Student: How does an antibody grip a mostly helical surface crowded with both acidic and basic side chains? The target is a bacterial HTH arsR-type domain-containing protein: MADFKKTDFIKVSNCLKAIAHPIRIQIIEHLRKKEMNVTELIKATKVKQANLSQHLSQLRGKEIVNTRKEGNIVFYSLKKHEVTEIIDLMRKYVCKSK

The starting antibody Fv is: VH: QVQLQESGPGLVKPSQTLSLTCTVSAYDDSGIDYWNWIRQHPGKGLEWIGYISYFGYIYYNPSLKSRVTISRDTSKNQFSLKLSSVTAADTAVYYCARGLLLRRIDSWGQGTTLTVSS VL: DIQMTQSPSSLSASVGDRVTITCRASQNIDNYLAWYQQKPGKVPKPLIYSASNLQSGVPSRFSGSGSGTDFTLTISSLQPEDVATYFCHQYYGYRHTFGAGTKLELK

Tutor: Charged tips need polar partners or water, while the carbon stems beneath them can pack against nonpolar groups. Every structure and outcome here is predicted, not measured. H: and L: mark the binder's heavy and light chains, each numbered sequentially, and target residues have no prefix. The template is the best design so far.

Student: Does H:Y27L/H:L100I hold the target more firmly than the starting design?

Tutor: Yes, more firmly by prediction, so it becomes the template. H:Y27 in CDR-H1 only grazes K92, and H:L100 in CDR-H3 only grazes E85. Neither replacement makes steady contact. Nearby, H:D29 trades its backbone hydrogen bonds to K92 and Y93 for packing and a side-chain hydrogen bond with Y93, while H:I32 gains packing on E85. The benefit may be indirect, and neither substitution can take sole credit.

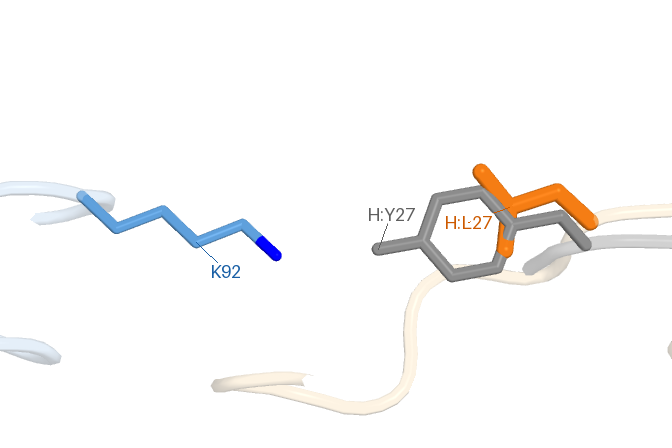
H:Y27L near K92, with the old side chain gray, the new one orange and target residues blue. Each close-up shows one of several predicted models, with close polar atoms joined by dashes; the text goes by what most predictions agree on, which may be fewer bonds.

Student: Is H:F55P likely to harm binding?

Tutor: Yes, it is likely very harmful, and no reliable pose emerges. In CDR-H2, the H:F55 ring lies against D88, R91 and K92. Proline offers much less surface to those side chains and also constrains the backbone.

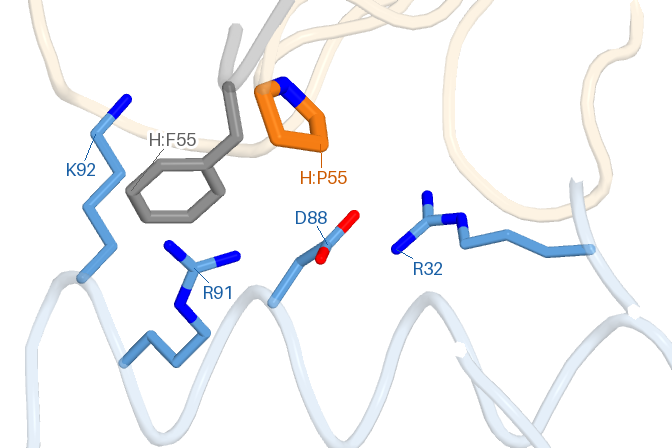
H:F55P with R32, D88, R91 and K92.

Student: Does H:Y57L/L:G93T enhance binding?

Tutor: No, predicted binding is greatly diminished, with no dependable pose. H:Y57 in CDR-H2 hydrogen-bonds to E29 and rests against R32 and K33, and leucine lacks both its hydroxyl and its flat ring. L:G93 in CDR-L3 just brushes H81, where threonine adds bulk. Either substitution could be responsible.

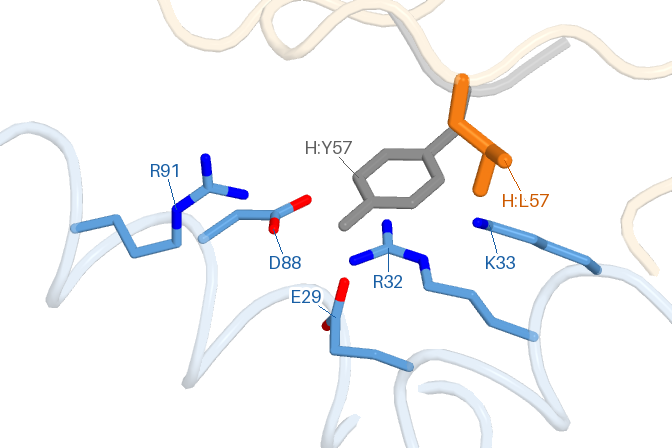
H:Y57L, with the variant laid onto the earlier design's pose, beside E29, R32 and K33.

Student: After H:S53D, how does the binder compare with the template?

Tutor: It is predicted to bind far worse and cannot be placed confidently. H:S53 has no steady target contact, so no lost interaction explains this. A new charge might disturb CDR-H2, which carries H:F55 and H:Y57.

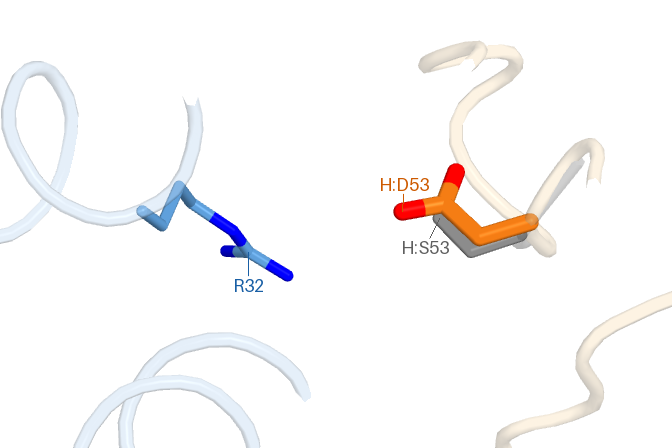
H:S53D with R32.

Student: I'm curious whether H:L101H gives a firmer hold.

Tutor: Yes, the modelled hold is firmer, and this variant is the new template. Leucine and histidine both only skim E85 from CDR-H3, so the contacts leave the gain unexplained. A polar ring may simply suit the neighbourhood of a carboxylate better.

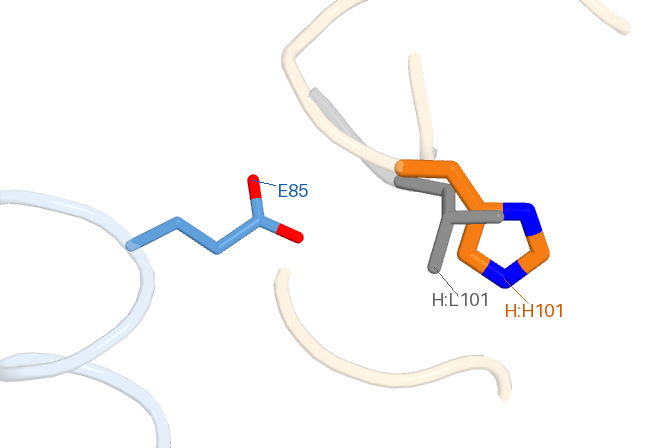
H:L101H beside E85.

Student: Would H:D29G/H:I32L be harmful?

Tutor: Yes, the prediction is a large loss. Glycine gives up H:D29's salt bridge to K92 and its side-chain contacts with Y93, leaving a backbone hydrogen bond to Y93. H:L32 still packs on E85, D88 and L89 but loses K92, and H:L102 loses its packing on E85. CDR-H1 seems to loosen around K92, though this variant cannot apportion the blame.

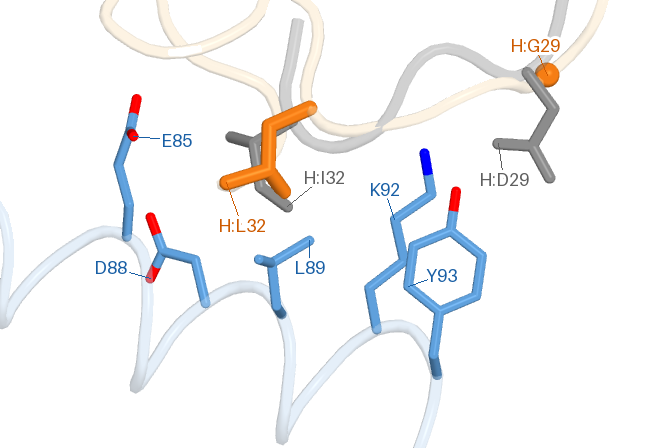
H:D29G/H:I32L with E85, D88, L89, K92 and Y93.

Student: Is binding enhanced by H:F55P/L:D30Y?

Tutor: No, it is predicted to be diminished. Proline keeps R91 but loses D88 and K92. In CDR-L1, L:D30 has no steady contact, whereas the tyrosine packs on K79 in a target loop. H:Y54 also picks up R91, while H:Y57 loses K33. The new packing apparently cannot repay what is lost.

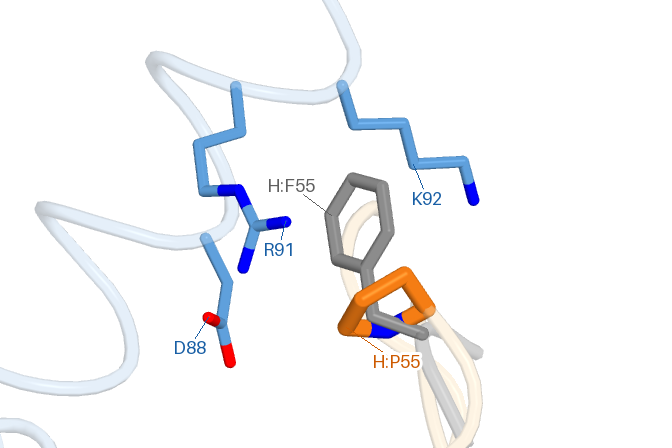
H:F55P with D88, R91 and K92.

Student: How does H:G31S compare with the template?

Tutor: Its computed binding is worse. Serine preserves the backbone hydrogen bonds that H:G31 makes to K92 and Y93. However, neighbouring H:D29 exchanges its side-chain hydrogen bond and packing with Y93 for a backbone bond. Even a small side chain may nudge CDR-H1 out of its preferred shape.

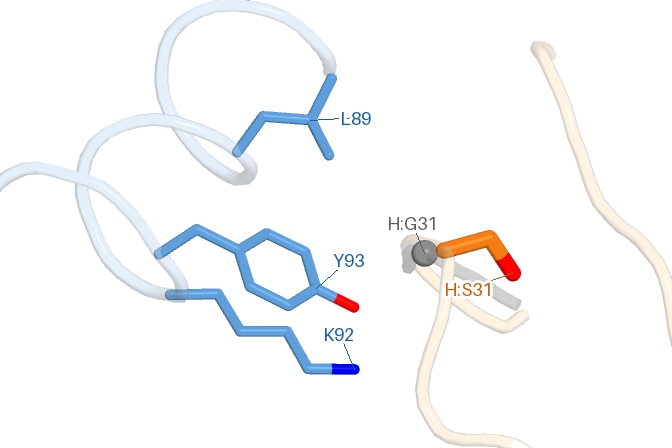
H:G31S with L89, K92 and Y93.

Student: Does H:F55P alone, on the present template, give a firmer grip?

Tutor: No, the predicted grip is far weaker. Proline scarcely reaches R91 and leaves D88 and K92. H:Y54 gains packing on D88, L:Y94 gains packing on K34, and the L:G93 backbone bonds to H81, without rescuing it. Since the loss is smaller with L:D30Y present, that tyrosine probably cushions the proline's effect.

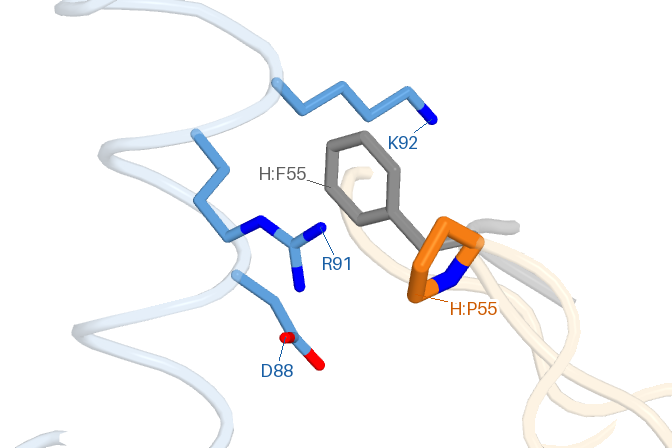
H:F55P beside D88, R91 and K92.

Student: Is H:S53D likely to be harmful now that the template carries H:L101H?

Tutor: Yes, likely very harmful again, with no trustworthy pose. The serine still makes no steady target contact. The repeat suggests that aspartate fits poorly within the binder's own loop, though the contacts cannot show why.

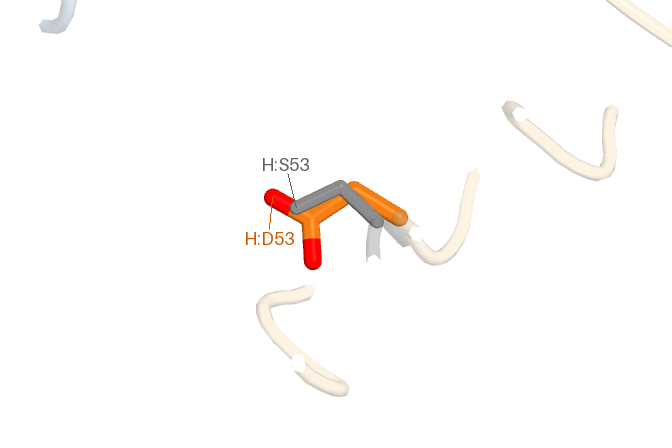
H:S53D, with no target residue close enough to be drawn.

Student: Does H:G31I improve binding?

Tutor: No, predicted binding falls sharply, and the pose becomes uncertain. Glycine brings its backbone close to K92 and Y93 and allows angles that a branched residue resists. With serine costly and isoleucine costlier, the position appears to have little tolerance for a side chain.

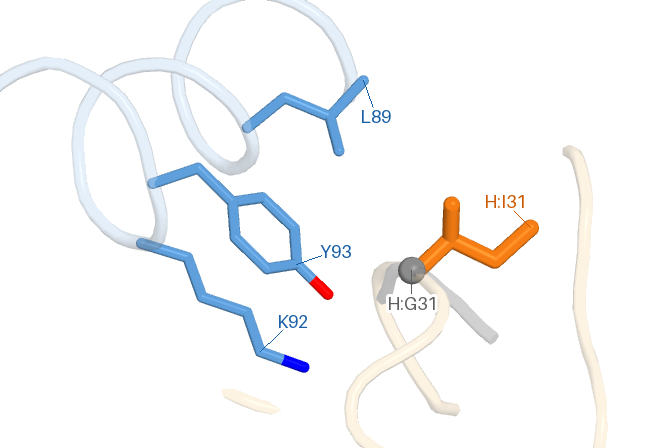
H:G31I with L89, K92 and Y93.

Student: Where does H:I32L alone stand against the template?

Tutor: It is expected to bind worse. Both isomers pack on E85, D88, L89 and K92, so the contacts do not explain the difference. Isoleucine's branch near the backbone may give a closer fit. The larger loss with H:D29G included suggests that the aspartate contributes too.

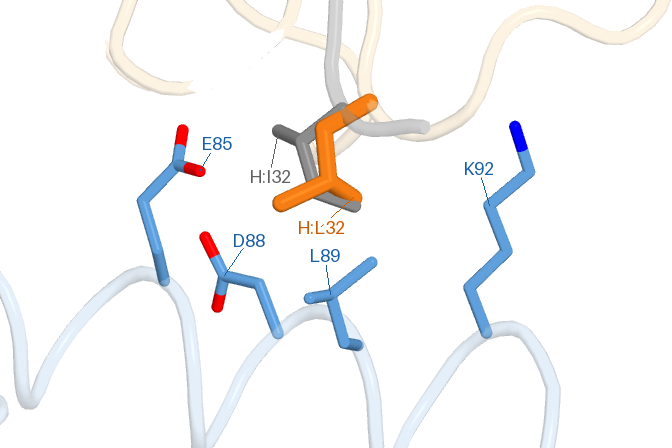
H:I32L with E85, D88, L89 and K92.

Student: Is the target held more firmly with H:F55A?

Tutor: No, far less firmly by prediction, and without a convincing pose. Alanine's methyl cannot cover D88, R91 and K92 as the ring does. It also lacks proline's backbone constraint, so lost packing is the likeliest cause common to both substitutions.

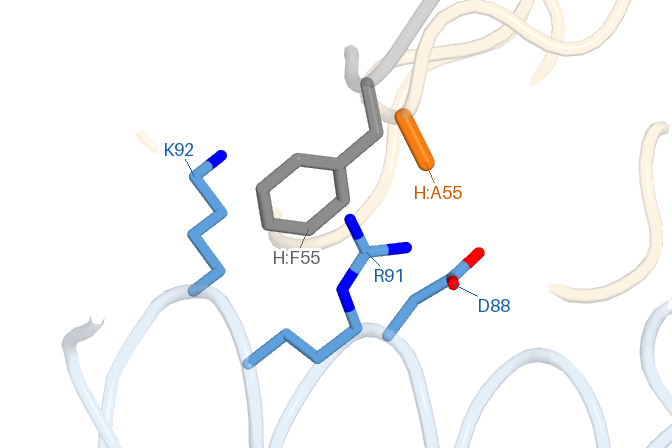
H:F55A with D88, R91 and K92.

Student: Is L:Y92R likely to hurt binding?

Tutor: No, it is likely beneficial, and it joins the template. L:Y92 in CDR-L3 hydrogen-bonds to the K79 backbone, whereas arginine only brushes K79. The contacts therefore don't account for the gain. Positive charge might suit the wider area, which includes E82 and the binder's L:D30, but no new salt bridge appears.

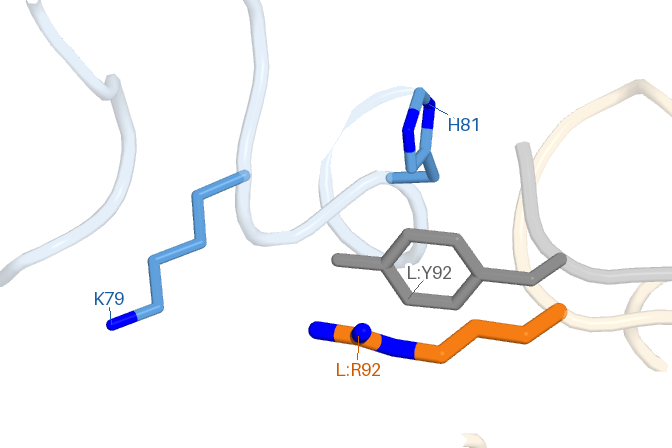
L:Y92R with K79 and H81.

Student: Does H:F55W/H:L102G enhance binding?

Tutor: No, modelled binding is much diminished. Tryptophan keeps the packing on D88, R91 and K92. Glycine keeps H:L102's backbone hydrogen bond to E85 but loses its packing on E82 and E85. H:G31 also loses its bonds to K92 and Y93, and H:D29 its packing on Y93. New contacts from H:R103 to H81, and from L:Y94 to L31 and K34, do not compensate. The missing leucine, the larger ring or both could be shifting the fit.

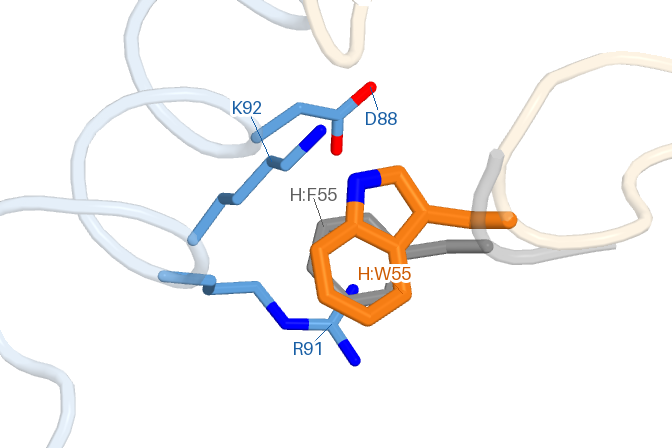
H:F55W with D88, R91 and K92.

Student: Following H:Y54K, how does the binder compare with the template?

Tutor: It is predicted to bind far worse, with no reliable placement. The H:Y54 ring in CDR-H2 rests on K92. Lysine removes that flat surface and puts a positive charge near another, so both lost packing and repulsion are plausible.

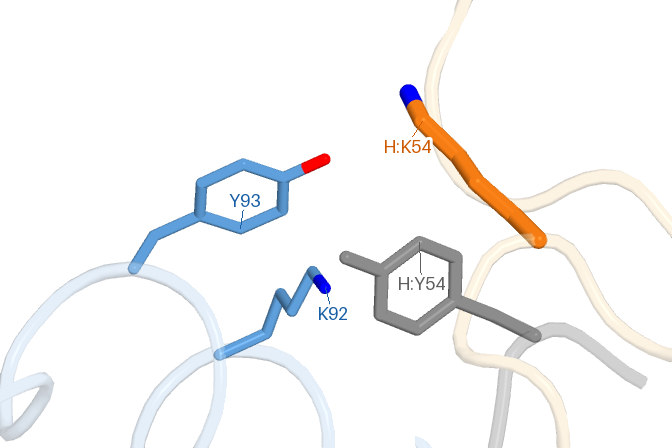
H:Y54K with K92 and Y93.

Student: Which design is best overall?

Tutor: The one carrying H:Y27L/H:L100I/H:L101H/L:Y92R. It is predicted to bind far better than the start, with moderate confidence in the interface. Its sequence is: VH: QVQLQESGPGLVKPSQTLSLTCTVSALDDSGIDYWNWIRQHPGKGLEWIGYISYFGYIYYNPSLKSRVTISRDTSKNQFSLKLSSVTAADTAVYYCARGIHLRRIDSWGQGTTLTVSS VL: DIQMTQSPSSLSASVGDRVTITCRASQNIDNYLAWYQQKPGKVPKPLIYSASNLQSGVPSRFSGSGSGTDFTLTISSLQPEDVATYFCHQYRGYRHTFGAGTKLELK

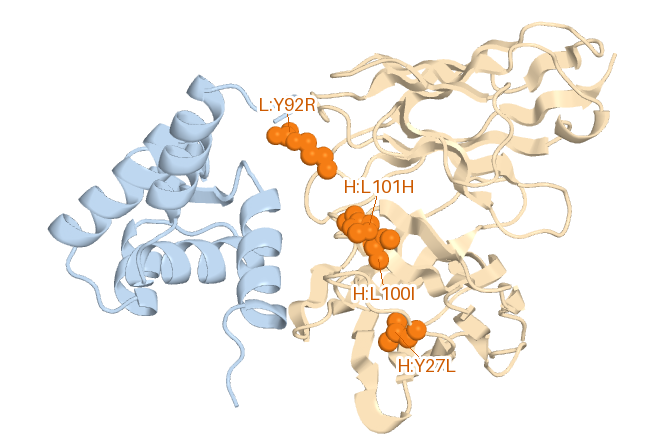
The whole final complex, with the target pale blue, the binder pale orange and side chains that differ from the start as orange spheres.

Student: So what does this target want from a binder?

Tutor: The predictions favor rings and nonpolar side chains laid against its charged residues, with polar partners alongside. Around D88 to Y93, that means aromatic H:Y54 and H:F55, isoleucine at H:32, glycine at H:31, and acidic H:D29 paired with K92.

Elsewhere, H:L102 packs on E82 and E85, while H:Y57 hydrogen-bonds to E29 and R91 and packs on R32. Both are changed only in paired substitutions, so their individual worth is less certain. H:Y34 at E85, H:Y59 at R32, L:Y32 at E82 and L:Y94 at H81 add tyrosine contacts that remain untested.

The predicted gains come from positions with little direct contact in the final design, so preserve the core and explore its margins, perhaps including L:D30, whose charge sits close to the like charge of E82. The predictions favor avoiding small residues at H:55, a side chain at H:31, leucine at H:32, aspartate at H:53 and lysine at H:54.